Designing a minibinder against holo-[acyl-carrier-protein] synthase

The target is holo-[acyl-carrier-protein] synthase from Gammaproteobacteria.

Target sequence: MIAVGTDILKVDRIDDVVDRLGDRFVQRILTETEQAEYRASQQSNRLLAKRFAAKEAIAKALGTGIGRGVSWQDIQIEHDDNGAPLVRLSGGASDVAARRGGARVELSLADELDYVIAFAVLAK

Starting binder sequence: DEKLRKRKKALASLEKMAKQQVKYGVMDEEELAEIKKFQTLNSDDEIIKGIEKVKKMFEDAVKKYNQ

Folding the sequences together gives this model.
């Protein structure tokens, strides 16, 4: 393991931001693929909270956080056939990972009660 | 009753995540043992406080690991 990151947030925070900013916030955080999933979800704000926490944790594991060459759009959360999260990096996020000797990011998510918890591992 | 059941499931999920962090060397067995104690909590107030404490433990462990 090269580095780890975590993010923990209260789902109501995301609800509040969506109430204020609407689709502009969603479009900032989610890729086009993820936006389609968001629109199809019956728990869309909970999905958004999970993606937000995941991307924050991933950017922390990269050592930059969001904004130092790593954008929300550089990170896409997918799932394997068993529903386990998979991380796809592109652009600046991919470049930072490679410069640190990272080959992949492993992601763990817990969506419990009022909170979302994300752990990300930058691995060789 | 339904709410209590969901809260206990939440604590079990946090324990599972903590076990994974022990496997990675981010947390130790003493920290895991602390998290396991929260499984005996039964009131809404206690469980909510337990979840907040586990969040802090995860944050502190990651910060320490990355130093």
């Amino acid at each position: 393991m090269i580095a780890v990151g975590t993010d923990i947030l209260k789902v109501d925070r995301i609800d509040d931001v969506v109430d204020r900013l609407g689709d502009r916030f969603v479009q900032r955080i989610l890729t086009e693929t993820e936006q389609a999933e968001y629109r199809a979800s019956q728990q869309s704000n909970r999905l958004l909270a999970k993606r937000f926490a995941a991307k924050e944790a991933i950017a922390k594991a990269l050592g930059t956080g969001i904004g130092r060459g790593v954008s929300w759009q550089d990170i896409q959360i997918e799932h394997d056939d068993n529903g386990a999260p998979l991380v796809r990096l592109s652009g600046g996020a991919s470049d930072v990972a490679a410069r640190r000797g990272g080959a992949r990011v492993e992601l763990s998510l817990a969506d419990e009660l009022d909170y979302v918890i994300a752990f990300a591992v930058l691995a060789k | 009753d339904e709410k209590l059941r969901k809260r206990k499931k939440a604590l079990a999920s946090l324990e599972k995540m903590a076990k994974q962090q022990v496997k990675y060397g981010v947390m130790d067995e003493e920290e895991l043992a602390e998290i396991k104690k929260f499984q005996t909590l039964n009131s809404d107030d206690e469980i909510i406080k337990g979840i907040e404490k586990v969040k802090k433990m995860f944050e502190d462990a990651v910060k320490k690991y990355n130093q």

All structures and binding outcomes described here are computed predictions, not measurements.

1. The substitution A10G, in the binder's first helix, is expected to enhance affinity greatly. Alanine only grazes target E112 and L113, and glycine only grazes D111 and E112. The larger changes are nearby: binder R7 gains a salt bridge to target E112, and binder S13 moves its hydrogen bond from E112 to the backbone of D111. Removing the methyl group may let the helix settle more favorably against this acidic stretch. The variant becomes the working design.

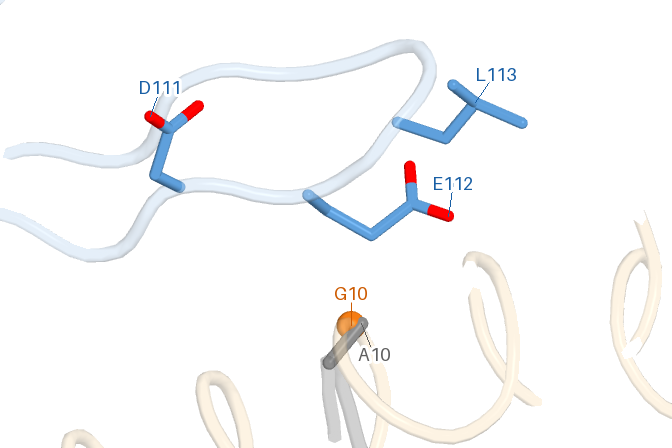
A10G beside target D111, E112 and L113, with the old side chain in gray, the new one in orange and target residues in blue. Here and below, any dashes link polar atoms that lie close in one sampled model; the text counts only contacts that most of the models share.

2. With R7H, also in helix 1, computed binding goes down sharply. Arginine forms salt bridges with target E112 and D114 while resting against L113. Histidine keeps only the L113 contact, probably because it is shorter and mostly uncharged, and so a poor partner for the carboxylates. R7 stays.

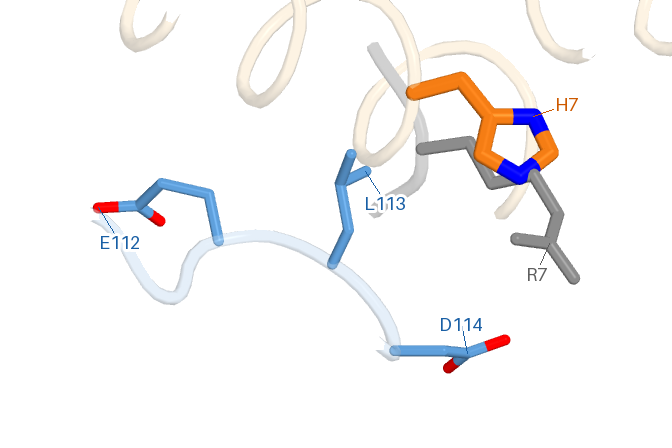
R7H with target E112, L113 and D114.

3. Y24K changes the far end of helix 1, and the predicted effect is negative. The tyrosine lies against target M1 and V121, whereas lysine reaches only M1. Binder S13 and K55 also lose hydrogen bonds to the target. A broad ring seems to cover this nonpolar patch better than a flexible, charged chain, and the tyrosine is retained.

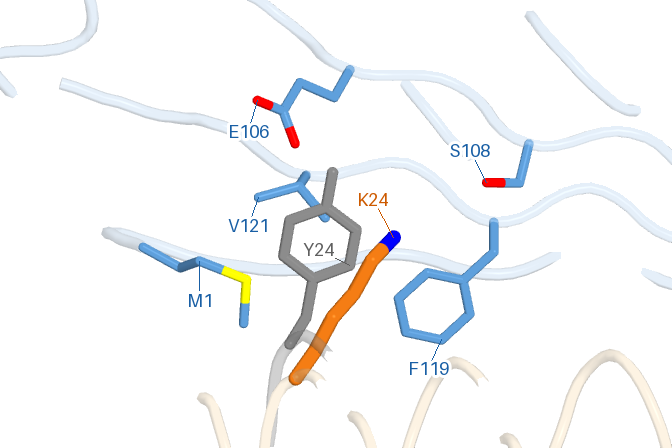
Y24K among target M1, E106, S108, F119 and V121.

4. The modelled interface deteriorates badly with V26F, in the loop after helix 1. Valine fits against target V4 and F119, but the phenylalanine variant cannot be placed on the target with confidence. The ring may be too large for the space, though there are no reliable contacts to confirm this. The substitution is dropped.

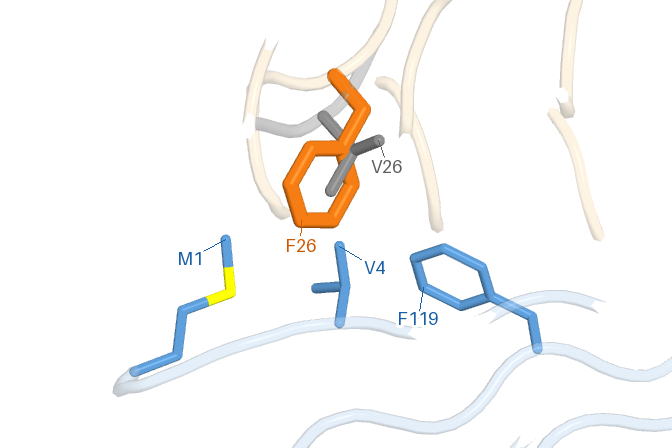
V26F near target M1, V4 and F119.

5. For K55M, in helix 3, the predicted effect is strongly positive. Lysine touches target I8 and Y115 and donates a hydrogen bond to the latter. Methionine keeps both neighbors and adds I117. Although binder positions 52 and 55 both lose their hydrogen bonds to Y115, an uncharged chain of similar length appears much better suited to this hydrophobic cluster. M55 joins the working design.

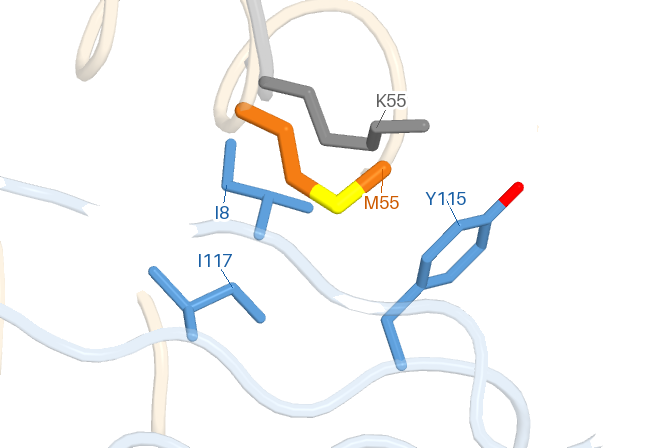
K55M against target I8, Y115 and I117.

6. Together, S13Q in helix 1 and I51V in helix 3 are expected to reduce affinity. Glutamine extends the serine's hydrogen bonding with target D111 to E112 and also touches A110, while position 51 shifts from target E112 to L113. Meanwhile, binder R7 loses its E112 salt bridge, and both K3 and R7 leave L113. Those losses may outweigh the new bonds, but neither substitution can be blamed individually. The pair is discarded.

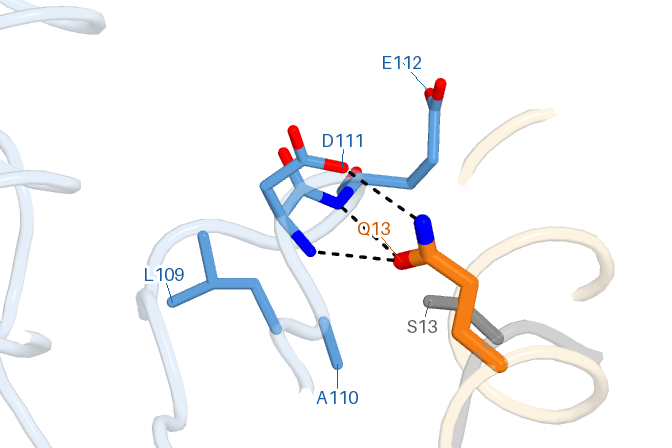
S13Q with target L109, A110, D111 and E112.

7. Combining R7K and L14E in helix 1 with F58P in helix 3 makes computed binding go down steeply. The model finds no dependable placement for this binder. In the working design, R7 pairs with target E112 and D114, and L14 and F58 both touch target I117. Lysine preserves the charge, but glutamate brings a carboxylate to a hydrophobic contact and proline tends to break helices. Their separate effects are unknown, and none is kept.

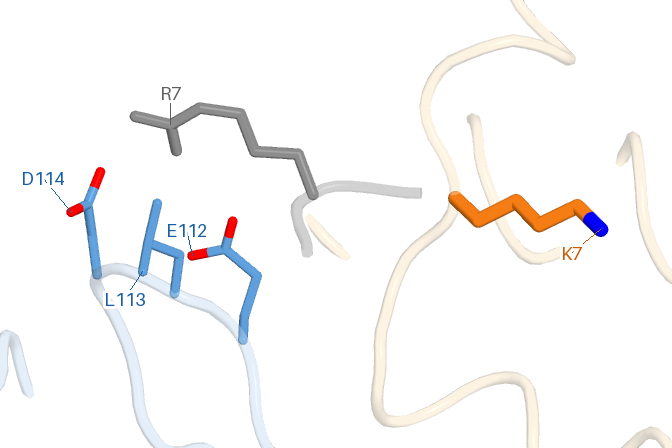
R7K near target E112, L113 and D114, with the variant overlaid on the earlier design's pose.

8. V62W, in helix 3, is expected to reduce affinity substantially. Valine nestles against target V4, G5, T6 and F119, while the much larger tryptophan touches only V4. Binder S13 also loses its bond to the backbone of target D111. The indole probably cannot fit where the helix runs close to the target's strands, so valine remains.

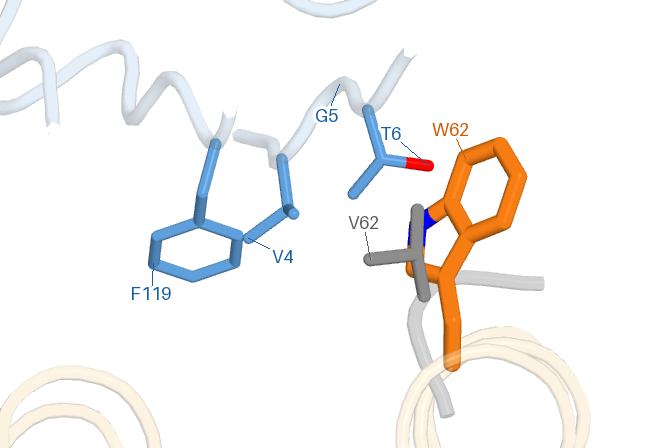
V62W beside target V4, G5, T6 and F119.

9. The predicted effect of S13M is strongly negative. Methionine touches target A110 but gives up the serine's hydrogen bond to the D111 backbone, and binder M17 loses contact with target A110 and A118. This suggests that position 13 needs a group able to hydrogen bond, which nonpolar bulk does not replace. The working design is unchanged.

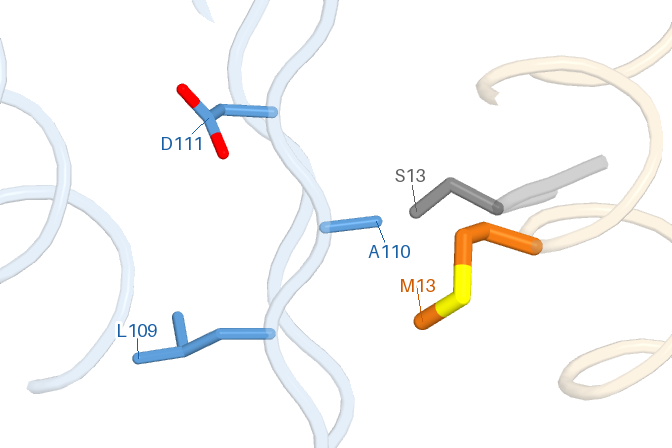
S13M next to target L109, A110 and D111.

10. Computed binding stays about level with E59L, in helix 3. Glutamate and leucine both lean on target I8, so the contact probably depends on the carbon portion of the side chain more than on its charge. With no clear gain, E59 is kept.

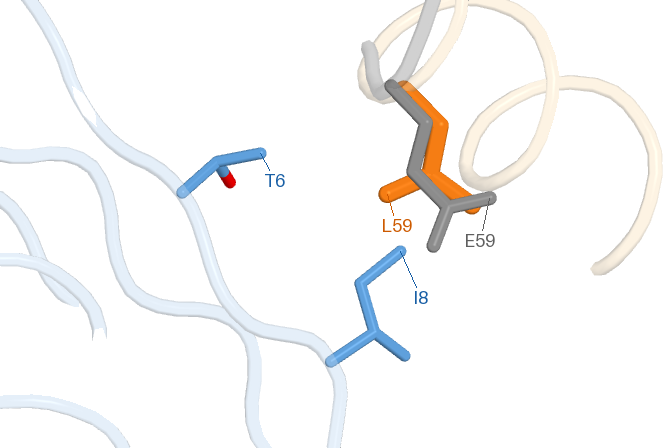
E59L with target T6 and I8.

11. When Q21K is introduced in helix 1, the modelled interface deteriorates. Both residues lie against target F119, and the contacts do not explain the difference. One possibility is that a charge is less welcome than a neutral amide beside this ring. Glutamine stays.

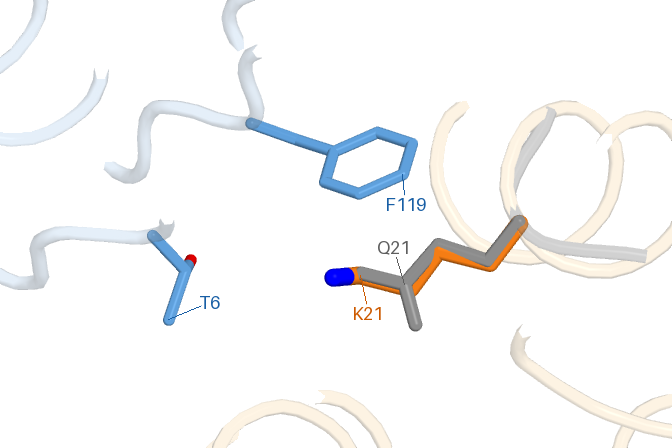
Q21K near target T6 and F119.

12. I51V and Y65F, both in helix 3, have a large negative predicted effect. Valine adds target L113 and Y115 to the isoleucine's contact with E112, and phenylalanine touches target M1 and V4 just as tyrosine does. Elsewhere, binder R7 loses its salt bridge to target D114, K3 leaves L113 and L14 leaves I117. The cost may therefore come from a disturbed helix 1. The pair is not adopted.

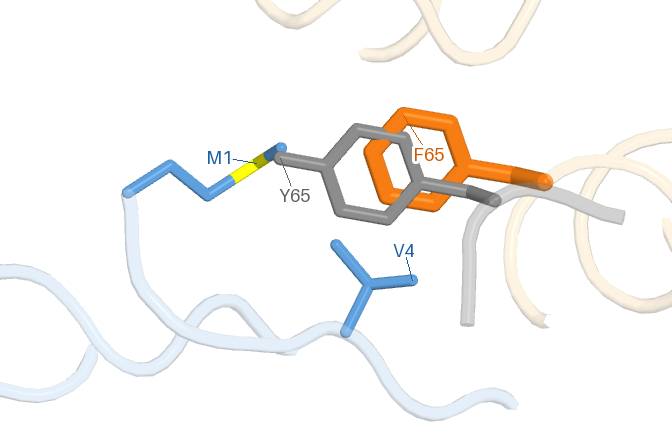
Y65F against target M1 and V4.

13. With Q20L in helix 1 alongside I51V and Y65F, computed binding goes up. Glutamine only brushes target S108 and F119, whereas leucine sits against F119 and E106. Binder V51 keeps the isoleucine's contact with target E112, F65 trades M1 for I2 while holding V4, and Y24 gains a hydrogen bond to E106. Q20L is the only difference from round 12, so it accounts for the turnaround in this combination, plausibly by giving F119 a nonpolar partner. All three substitutions are carried forward.

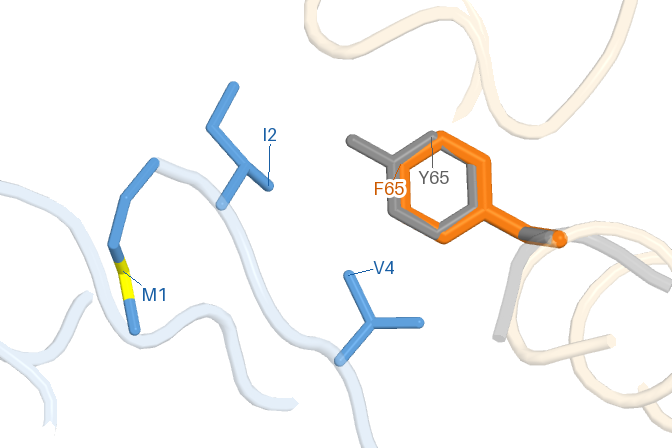
Y65F with target M1, I2 and V4.

14. The modelled interface improves with S13Q and V54I. Like serine, glutamine touches target A110 and bonds to the D111 backbone, consistent with a need for hydrogen bonding here. Position 54, in helix 3, has no lasting target contact with either side chain, and binder V26 loses touch with target F119. These contacts do not explain the gain, and it cannot be assigned to either substitution. Both enter the working design.

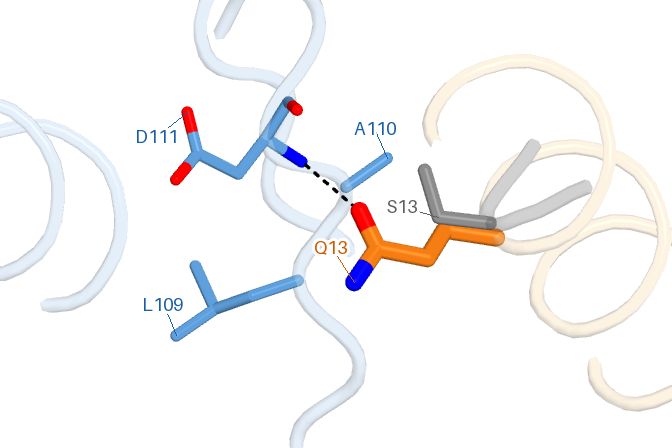
S13Q beside target L109, A110 and D111.

15. L20M together with V51K is expected to reduce affinity greatly. Methionine spreads beyond target F119 to E106, L107 and V121, and lysine adds L113 to the valine's contact with E112. However, binder R7 loses its E112 salt bridge, and K3 and R7 both come away from L113. The lysine may compete with R7 for this site, though its effect is not isolated. L20 and V51 remain.

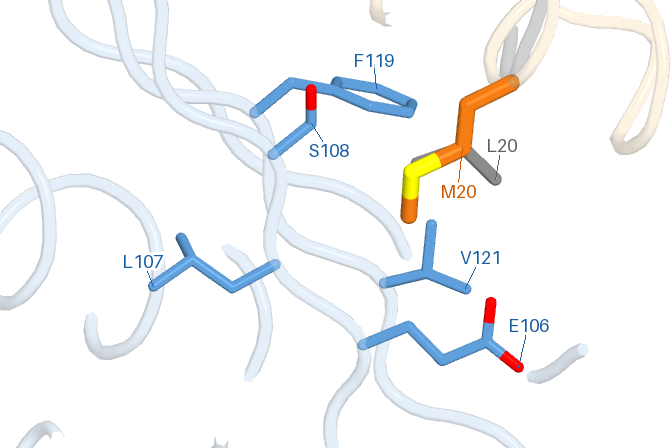
L20M among target E106, L107, S108, F119 and V121.

16. Computed binding goes down markedly with Y24H and V62L. Histidine touches target M1, F119 and V121, but lacks the tyrosine's I2 contact and its hydrogen bonds to R104 and E106. Leucine keeps T6 while losing V4 and F119, and binder R7 loses its salt bridge to target D114. Either change could be costly, since both positions also fare poorly when altered alone in earlier rounds. Neither is kept.

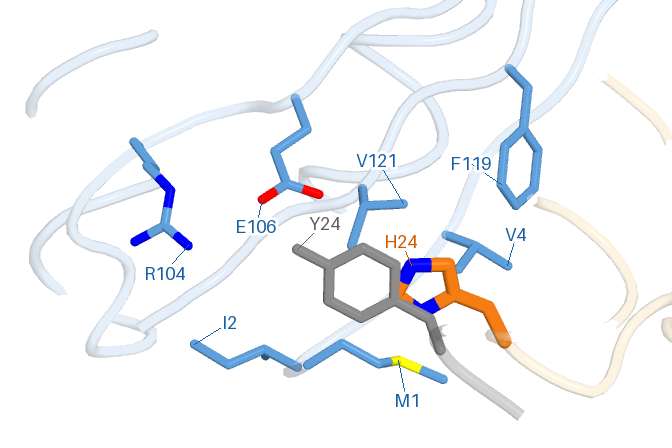
Y24H with target M1, I2, V4, R104, E106, F119 and V121.

17. E52V, in helix 3, makes the modelled interface deteriorate severely. Glutamate only skims target Y115, and valine makes no consistent contact, so the effect is probably indirect. Binder I48 and V51 take over target L113 from K3 and R7, and the R7 salt bridge to D114 disappears. Valine's lower helix propensity might contribute to this rearrangement. E52 is retained.

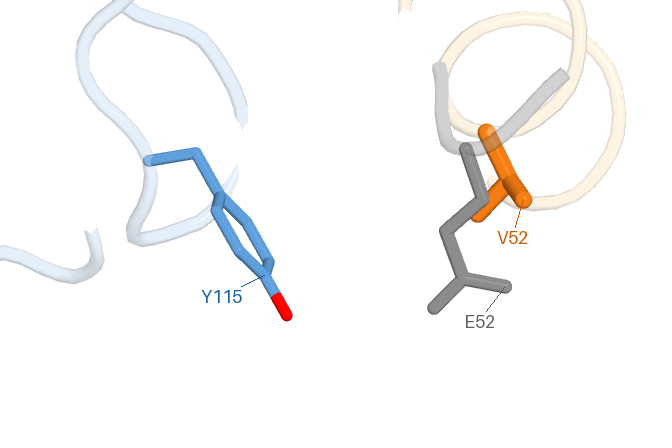
E52V near target Y115.

18. The predicted effect of the reversion F65Y is negative. Phenylalanine touches target I2 and V4, while tyrosine reaches only V4, and binder K23 loses its salt bridge to target E106. In the current design, the hydroxyl seems to hinder the ring's fit at this nonpolar site. F65 stays.

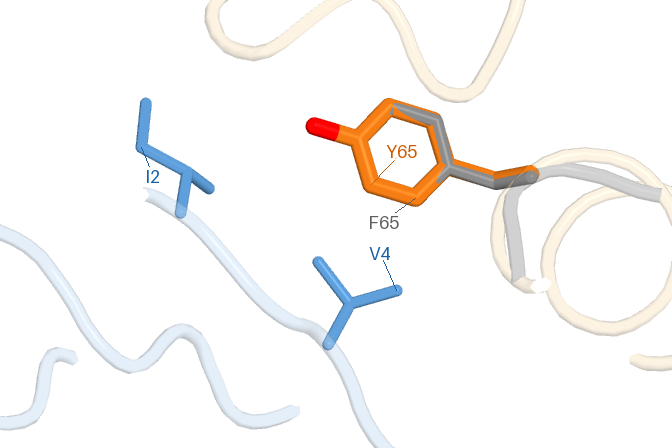
F65Y against target I2 and V4.

The best design is the one from round 14, carrying A10G, S13Q, Q20L, I51V, V54I, K55M and Y65F. Its interface is modelled with confidence, and its predicted binding is far better than that of the starting binder.

Final binder sequence: DEKLRKRKKGLAQLEKMAKLQVKYGVMDEEELAEIKKFQTLNSDDEIIKGVEKIMKMFEDAVKKFNQ

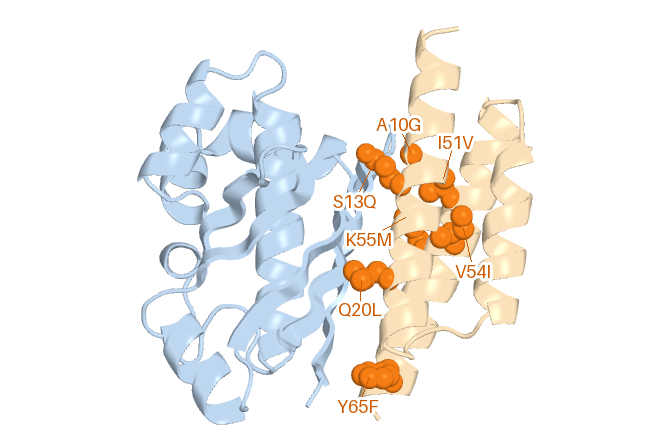
The final complex, with the target in pale blue, the binder in pale orange and side chains that differ from the start as orange spheres.

The predictions favor a binder that covers the target's strands with well-fitted nonpolar side chains. Binder L14 and M17 cover target A110 and I117, with M17 extending to F119, where leucine at 20 and neutral glutamine at 21 join it. Methionine at 55 suits the cluster of target I8, Y115 and I117, and phenylalanine at 65 suits I2 and V4. Compact valines are preferred at 26 and 62, beside target V4.

Around this core, the predictions favor specific polar partners: arginine at 7 for target E112 and D114, serine or glutamine at 13 for the D111 backbone, and tyrosine at 24 for R104 and E106. Glycine at 10 and glutamate at 52 are preferred despite making little direct contact. Binder K23 also pairs with target E106, and N66 bonds to the V4 backbone, though neither position is varied.

The predictions argue against large rings at 26 or 62, lysine at 21, 24 or 55, and methionine at 13. They also disfavor changes that pull binder K3 and R7 away from the target's E112 to D114 stretch, a loss that recurs in poorer variants even when the substituted residue gains contacts of its own.